The target was a GNAT family acetyltransferase from Streptococcus.

Target sequence: MQIRTIIEKDYEQVLALQNHIWTPYNSPVFDQKWTVDDILKRRGSRADILIAVENDLVLGMLSYNPMYPFEQGDHVVTFGLAVHPNAQGKGVGKALLLAFFELAHSLDFLKISMHVTAGNSSAIALYEKMGFQLEAKLEGNLRINGVFHDNLMYGKWLEGQDA

Starting nanobody (VHH), numbered sequentially along the chain: QVQLQESGGGLVQPGGSLRLSCAASGSIFSIYTMGWYRQPPGKQREWVATITKTDITNYADSVKGRFAISRDNAKNTVYLQMNDLKPEDTAVYYCNAFKRSRESWGQGTQVTVSS

A model of the two together, with the target as the first chain:
Amino acid sequence: MQIRTIIEKDYEQVLALQNHIWTPYNSPVFDQKWTVDDILKRRGSRADILIAVENDLVLGMLSYNPMYPFEQGDHVVTFGLAVHPNAQGKGVGKALLLAFFELAHSLDFLKISMHVTAGNSSAIALYEKMGFQLEAKLEGNLRINGVFHDNLMYGKWLEGQDA
Amino acid sequence: QVQLQESGGGLVQPGGSLRLSCAASGSIFSIYTMGWYRQPPGKQREWVATITKTDITNYADSVKGRFAISRDNAKNTVYLQMNDLKPEDTAVYYCNAFKRSRESWGQGTQVTVSS
Repeated sequence: MQIRTIIEKDYEQVLALQNHIWTPYNSPVFDQKWTVDDILKRRGSRADILIAVENDLVLGMLSYNPMYPFEQGDHVVTFGLAVHPNAQGKGVGKALLLAFFELAHSLDFLKISMHVTAGNSSAIALYEKMGFQLEAKLEGNLRINGVFHDNLMYGKWLEGQDA
Repeated sequence: QVQLQESGGGLVQPGGSLRLSCAASGSIFSIYTMGWYRQPPGKQREWVATITKTDITNYADSVKGRFAISRDNAKNTVYLQMNDLKPEDTAVYYCNAFKRSRESWGQGTQVTVSS
């Protein structure tokens, strides 16, 4: 299994993964479809997509970008993580996160911050194992199919937390 | 702030090569993420390549496999080796230095790919 940055030949599999993995129970934006333009907009000097690949198959992806557009928050990066259903239990999420931690540090980020729906217990377990800490519980901040769900904020300081 | 000066642009035929240089002064070069951007005629500036302070490189799709970014911290210089140049590579190329709360741009160097 190889972790690398996305290239054009990967786009079809990445779009398939992104557009079909999400449900009302694991994402508040489950019905938003990506196009090639959405991939291109996410690629740049401090934003890109990491993929896990084995035998030319995309097993998972991690999309990262600065969390804030302003200078006072430019030390914070956020991400989304998707693992192919057929690749569950292979350590794909862990491998993507480890590569991401090193890359984010090299890009001069100090902290990772992201949201996860409270019902996404497998993602939460992974994030806590990888050293993320719960920082906020936003009670009922998501309404999906008429049901209120909590939205959780998790954070992790990268090495060199000094300002 | 770091000050940046590009050089090495010029006119080249399709399929040719150029090497751009960006000399940095006025600050510690090795702590910056360095990058190349370009502005084609009539278009917005677009990202081309990045090299982090730990020498991790990344490229836009349109140049991957043809361009190579590198840095020499002893000379305070970042390079862009451009091979197999195409007319669509015609642009003003800008050097960029980024660190939290600091970003610097060079003045640009023109690259023209034409027969």

All structures and changes in binding described here were computed, and none was measured.

## Mutant 1: T33L

The edit T33L, in CDR1, strengthened predicted binding. The binder's Thr33 had only grazed Ser106 and Leu107 on a target helix, whereas leucine packed against Leu107 and the loop residue Arg46. The longer hydrophobic side chain probably filled this space better. Elsewhere, the binder's Lys99 settled against the target's Asp108, and its Thr52 lost contact with Leu107. This mutant became the best design so far.

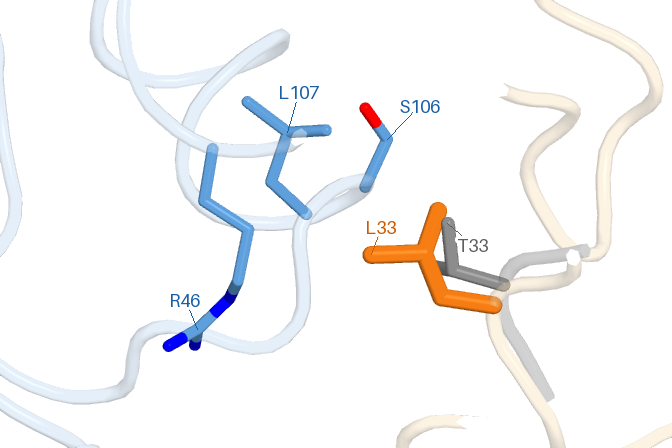
T33L is shown with the old side chain in gray, the new one in orange, and the target's Arg46, Ser106 and Leu107 in blue. Each close-up shows one of several predicted models, with close polar atoms joined by dashes; the description keeps to bonds found in a majority of the models.

## Mutant 2: F98E

With F98E, in CDR3, predicted binding was much weaker. The binder's Phe98 had lain against the target's Arg46 and Asp74, but the mutant could not be placed reliably on the target. Although glutamate might have paired with Arg46, a negative charge so near Asp74 was plausibly repelled. Phe98 was retained.

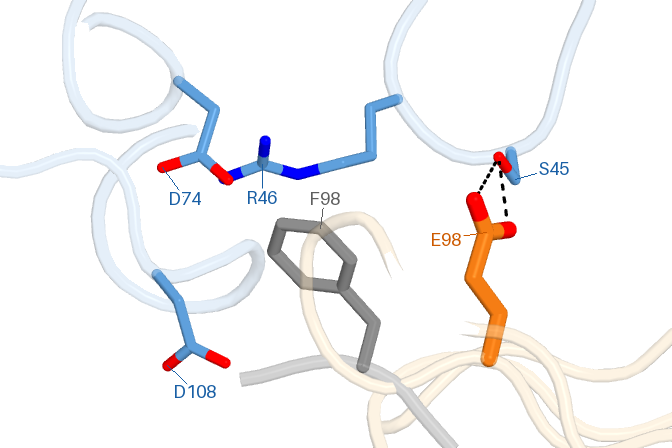
F98E is shown beside the target's Ser45, Arg46, Asp74 and Asp108.

## Mutant 3: I28T

Predicted binding became stronger with I28T, in CDR1. Neither isoleucine nor the smaller, more polar threonine touched the target consistently, so the contacts did not explain the gain. The edit was carried forward alongside T33L.

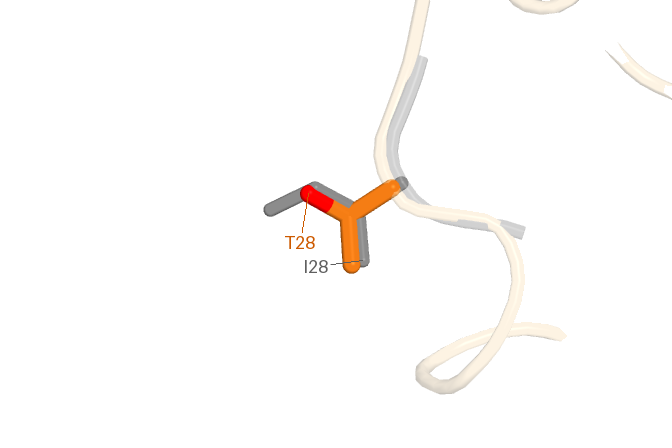
I28T is shown with no target residue close enough to be drawn.

## Mutant 4: I31S

The edit I31S left predicted binding essentially unchanged. This CDR1 position made no lasting contact with either side chain. The salt bridge to the target's Asp108 passed from the binder's Lys99 to its Lys53, which also packed against the target's Ser106, and the binder's Thr52 regained the target's Leu107. These shifts brought no net advantage, and the edit was not kept.

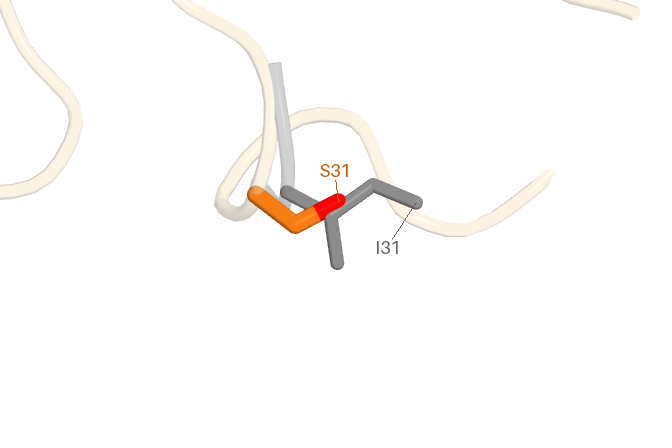
I31S is shown without target residues, as none lies near enough.

## Mutant 5: N58R

After N58R, in CDR2, predicted binding was about the same. The binder's Asn58 had hydrogen-bonded to Asp48 on a target strand. Arginine packed against that aspartate, formed a salt bridge with it, and hydrogen-bonded to the target's backbone at Gly44 and Ser45. Meanwhile, the binder's Thr50 replaced its Tyr37 as a hydrogen-bond partner of Ser45. The cost of ordering and desolvating a long, charged side chain may have offset the added interactions. Asn58 stayed.

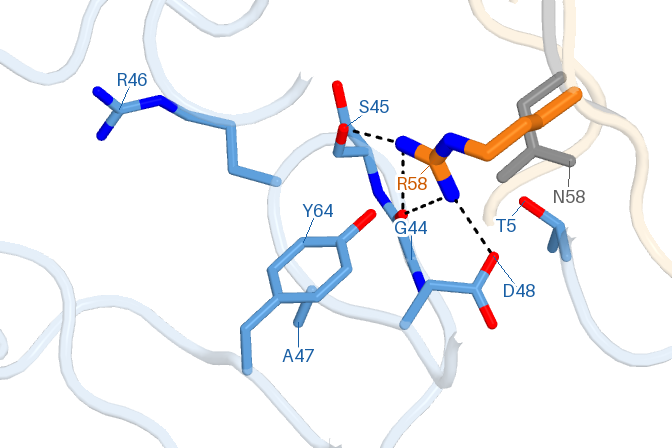
N58R is shown among target residues including Gly44, Ser45 and Asp48.

## Mutant 6: R100K

The CDR3 edit R100K greatly weakened predicted binding. The binder's Arg100 had packed against the target's His75, Asp108 and Leu110, formed a salt bridge with Asp108, and hydrogen-bonded to the backbone of Asp108 and Asp162. With lysine, no dependable binding arrangement emerged. Since the charge was preserved, the site probably needed arginine's flat guanidinium group, which can donate hydrogen bonds in several directions. The edit was discarded.

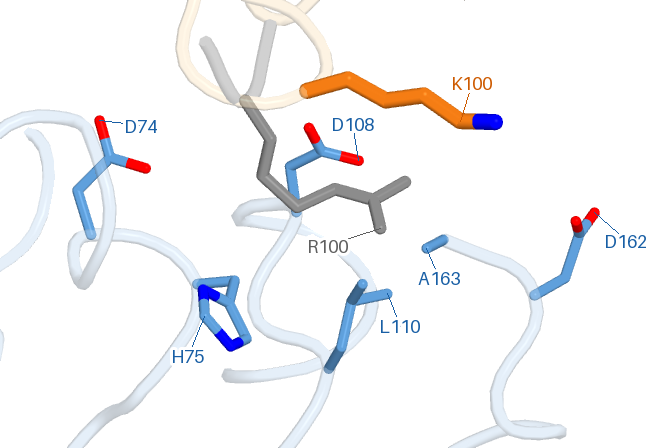
R100K is shown with the target's Asp74, His75, Asp108, Leu110 and Asp162.

## Mutant 7: R100Q

Predicted binding fell sharply with R100Q. Of arginine's interactions, glutamine kept only the hydrogen bond from its own backbone to the target's Asp108. The binder's Ser101 gained hydrogen bonds to the target's Glu71 backbone and Asp74, but these evidently could not replace the lost salt bridge and packing. The best design so far was unchanged.

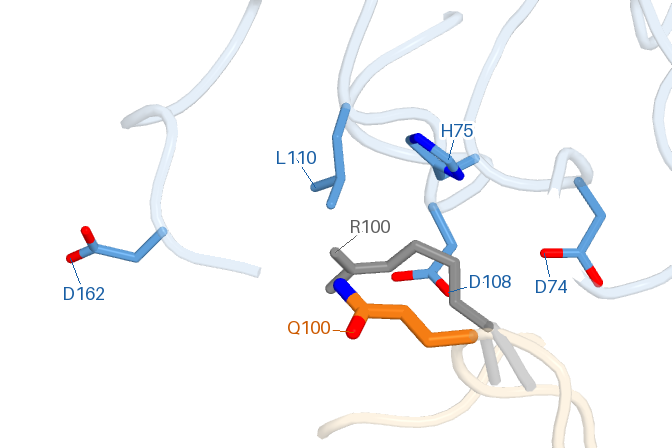
R100Q is shown near the target's Asp74, His75, Asp108, Leu110 and Asp162.

## Mutant 8: T52S + Y59D + K99H

The combination T52S + Y59D + K99H gave far weaker predicted binding and was dropped. In CDR2, Ser52 still packed against the target's Ser106, and Asp59, like the tyrosine before it, only brushed the target's Arg43. In CDR3, the shorter and mostly neutral His99 lost lysine's salt bridge and packing with the target's Asp108, although the binder's Lys53 picked up a bridge there. The binder's Lys64 also came close to the like-charged Arg43. No single edit could be assigned the loss.

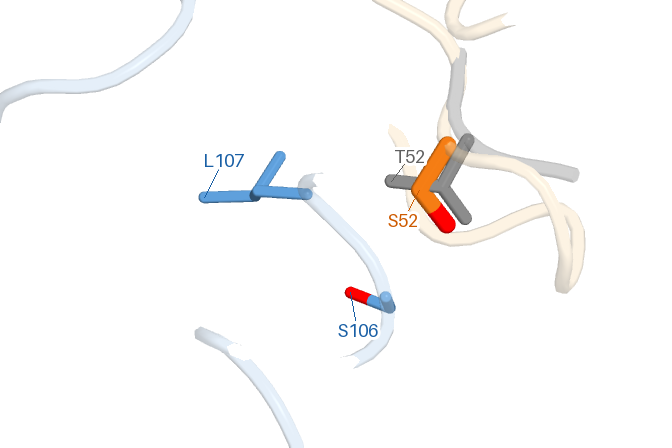
T52S is shown next to the target's Ser106 and Leu107.

## Mutant 9: R100S

With R100S, predicted binding was much weaker, and the complex could not be modelled with confidence. Serine has neither the charge to pair with the target's Asp108 nor, presumably, the reach to lie against its His75 and Leu110. Arg100 remained in place.

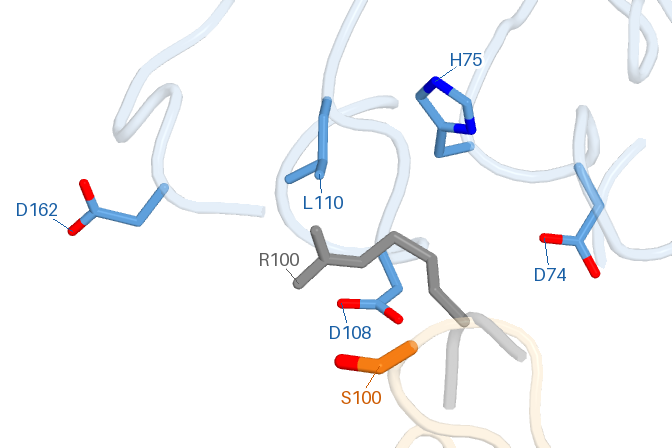
R100S is shown with the target's Asp74, His75, Asp108, Leu110 and Asp162.

## Mutant 10: L33V + K99E + S101N

Together, L33V + K99E + S101N weakened predicted binding severely, leaving no trustworthy structure of the complex. Valine shortened the side chain that had packed against the target's Arg46 and Leu107. Glutamate reversed the charge facing the target's Asp108, and asparagine enlarged a residue lying by its Glu71 and Asp74. Charge repulsion was a plausible cause, but the effects could not be separated. None of these edits was kept.

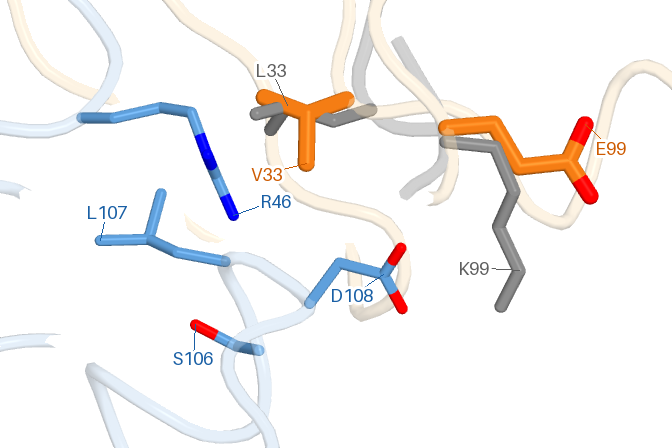
L33V and K99E are shown with the target's Arg46, Ser106, Leu107 and Asp108.

## Mutant 11: D55G + Y59F + F98Q

The combination D55G + Y59F + F98Q produced stronger predicted binding. In CDR2, position 55 had no consistent contact before or after, and position 59 still only skimmed the target's Arg43. In CDR3, Gln98 exchanged phenylalanine's packing against the target's Arg46 and Asp74 for a hydrogen bond to its Ser45.

Other binder residues adjusted. Leu33 reached the target's Ser45, Thr52 packed against its Leu107, and Lys53 formed a salt bridge with its Asp108, while the backbone of Arg100 lost its hydrogen bond to that aspartate. The gain could be credited only to the set, which was carried forward whole as the best design so far.

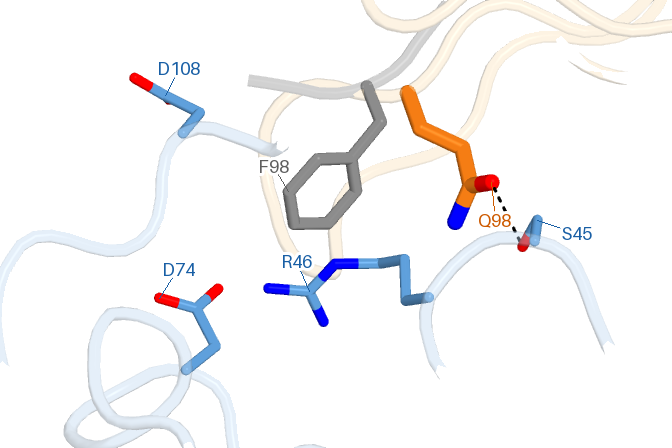
F98Q is shown with the target's Ser45, Arg46, Asp74 and Asp108.

## Mutant 12: T52S

On its own, T52S weakened predicted binding. The binder's Thr52 had packed against the target's Ser106 and Leu107, whereas serine reached only Ser106. The two side chains differ by a methyl group, which probably supplied the hydrophobic contact with Leu107. Threonine was retained.

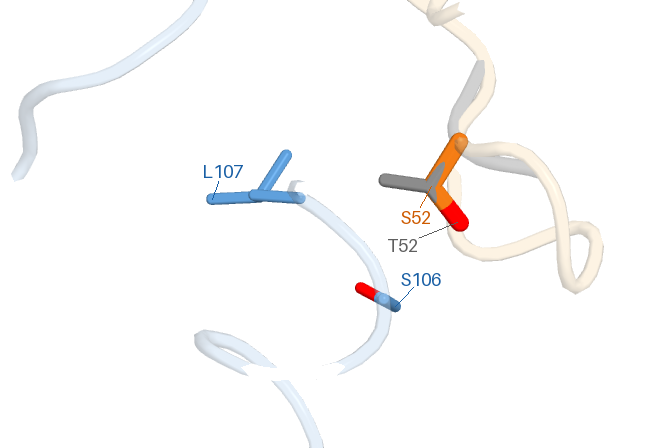
T52S is shown against the target's Ser106 and Leu107.

## Mutant 13: T52I + R100S + S101N

Predicted binding was far weaker for T52I + R100S + S101N, and no reliable placement was found. The edits altered the binder's contact with the target's Ser106 and Leu107, removed the arginine paired with its Asp108, and replaced a serine hydrogen-bonded to its Asp74. R100S alone had already been very damaging and could account for the result, so little was learned about the other edits. The mutant was set aside.

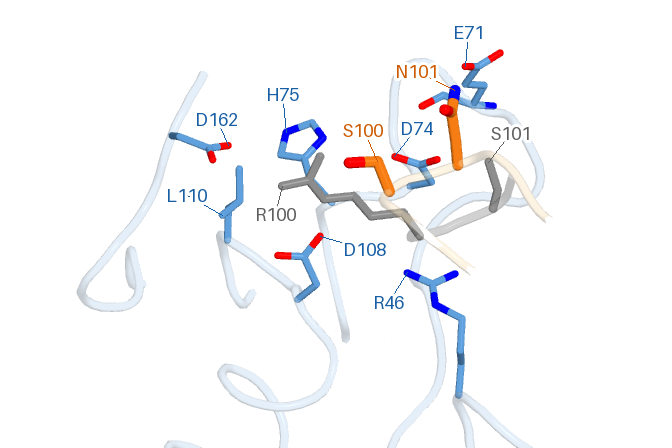
R100S and S101N, laid onto the earlier design's pose, are shown with target residues including Glu71, Asp74, His75 and Asp108.

## Mutant 14: L33V + K53R + S101W

The edits L33V + K53R + S101W caused a large drop in predicted binding. The binder's Val33 kept contact with the target's Leu107 but not with Ser45 or Arg46. Its Arg53 preserved the salt bridge to the target's Asp108 and added hydrogen bonds to the backbone of His105 and Ser106, while its Lys99 stopped packing against Asp108.

The binder's Trp101 spread over the target's Pro66, Pro69, Phe70 and Asp74 and hydrogen-bonded to the Tyr68 backbone, but gave up serine's hydrogen bonds to Asp74. The new contacts apparently did not compensate for those lost, though the responsible edit was uncertain. None was adopted.

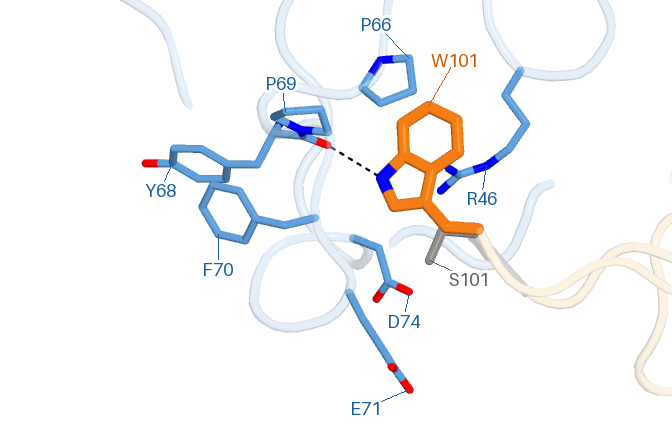
S101W is shown among target residues including Pro66, Tyr68, Pro69, Phe70 and Asp74.

## Mutant 15: R100N

The edit R100N made predicted binding much weaker. Asparagine hydrogen-bonded to the target's Arg46 and still lay against its Asp74, but lost His75, Asp108 and Leu110. The binder's Trp47 and Arg102 also stopped packing against the target's Ser45 and Glu71, respectively. As with the other replacements here, the loss suggested a need for arginine's shape and charge together. The edit was rejected.

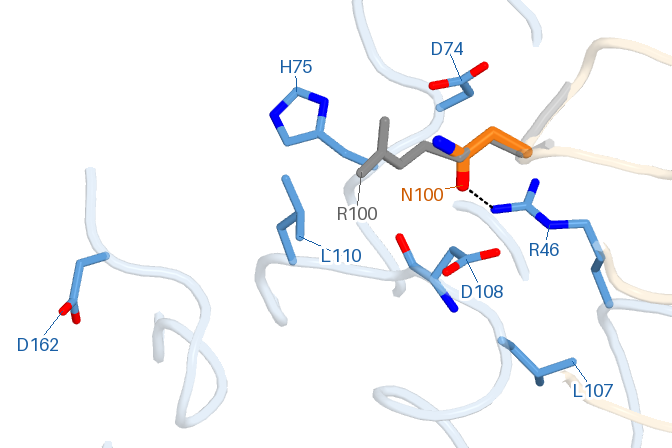
R100N is shown with target residues including Arg46, Asp74, His75, Asp108 and Leu110.

## Mutant 16: N58S

Weaker predicted binding followed N58S. The binder's Asn58 had hydrogen-bonded to the target's Asp48, whereas serine made no lasting contact, and the binder's Lys99 no longer packed against the target's Asp108. Because arginine had been tolerated, position 58 seemed to need a hydrogen-bond donor long enough to reach Asp48. Asn58 was kept.

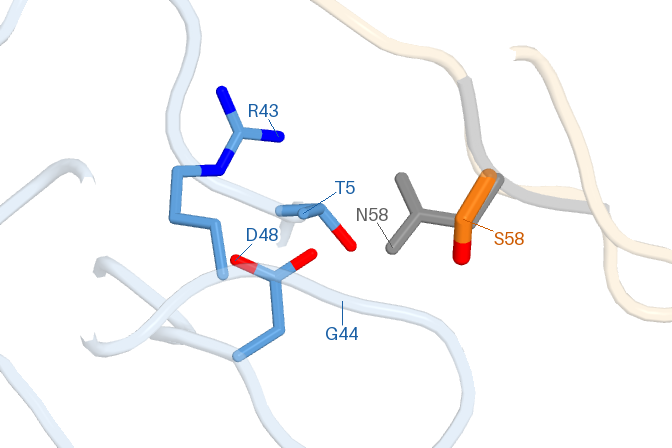
N58S is shown near the target's Thr5, Arg43, Gly44 and Asp48.

## Mutant 17: Q98A

With Q98A, predicted binding hardly changed. Alanine lost the hydrogen bond from the binder's Gln98 to the target's Ser45 and made no other stable contact. That bond therefore appeared to contribute little, and was an unlikely explanation for the gain in mutant 11. The best design so far retained Gln98.

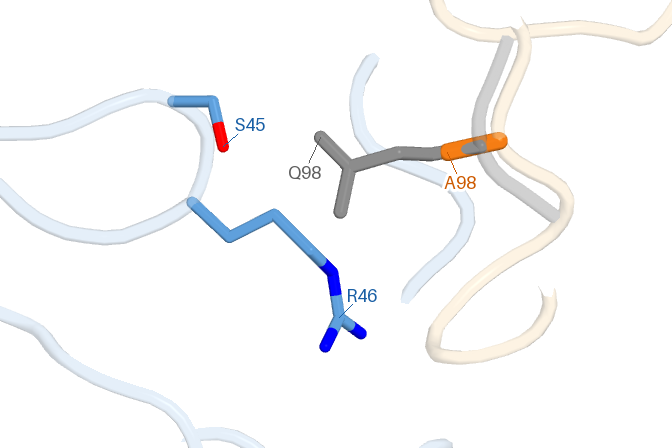
Q98A is shown beside the target's Ser45 and Arg46.

## Mutant 18: R102G

Predicted binding was greatly weakened by R102G, in CDR3. The binder's Arg102 had packed against the target's Glu71 and formed a salt bridge with it, and the glycine mutant yielded no convincing complex. Loss of the charge pair, greater loop flexibility or both may have been responsible. The edit was not kept.

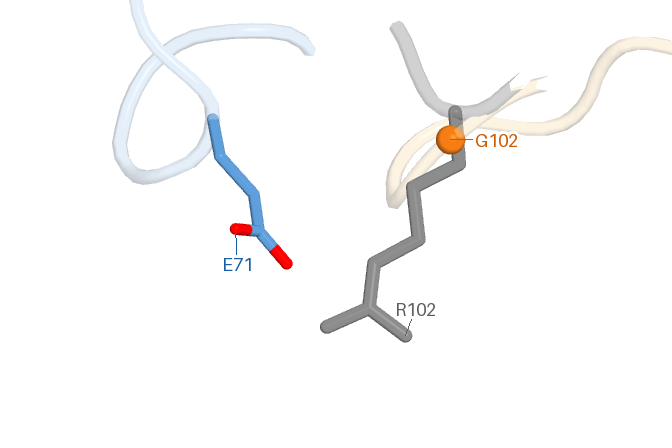
R102G is shown with the target's Glu71.

## The resulting design

The best design overall was mutant 11, carrying I28T + T33L + D55G + Y59F + F98Q. Its predicted binding was far stronger than that of the starting nanobody, although the interface was modelled with only moderate confidence.

Final sequence: QVQLQESGGGLVQPGGSLRLSCAASGSTFSIYLMGWYRQPPGKQREWVATITKTGITNFADSVKGRFAISRDNAKNTVYLQMNDLKPEDTAVYYCNAQKRSRESWGQGTQVTVSS

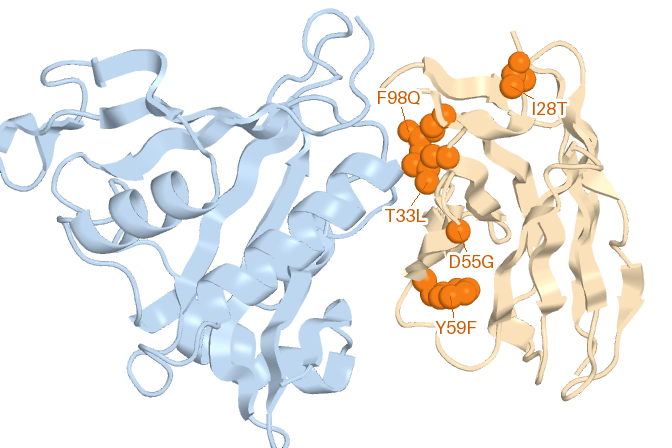
The whole final complex is shown with the target in pale blue, the binder in pale orange, and side chains that differ from the start as orange spheres.

## What the target wanted from a binder

The predictions favored a positively charged CDR3 facing the target's acidic loops. The binder's Arg100, at the target's Asp108, tolerated none of the replacements tried, even lysine, and Arg102, at the target's Glu71, could not be reduced to glycine. The binder's Lys53 and Lys99 also paired with Asp108, and its Ser101 hydrogen-bonded to the target's Asp74, but these were changed only in combinations.

Against the target's Leu107, the predictions favored hydrophobic packing from the binder, with leucine over threonine at position 33 and threonine over serine at 52. Position 58 suited a donor able to reach the target's Asp48, either asparagine or arginine. The framework residues Tyr37, Trp47, Asp61 and Lys64 also met the target but were never varied. Threonine was preferred at binder position 28 for reasons the contacts did not reveal.

The predictions argued against shortening the side chains at binder positions 52, 58, 100 and 102, and against a negative charge at 98, which accepted neutral residues of very different sizes. They also gave no reason to favor an edit merely because it added contacts.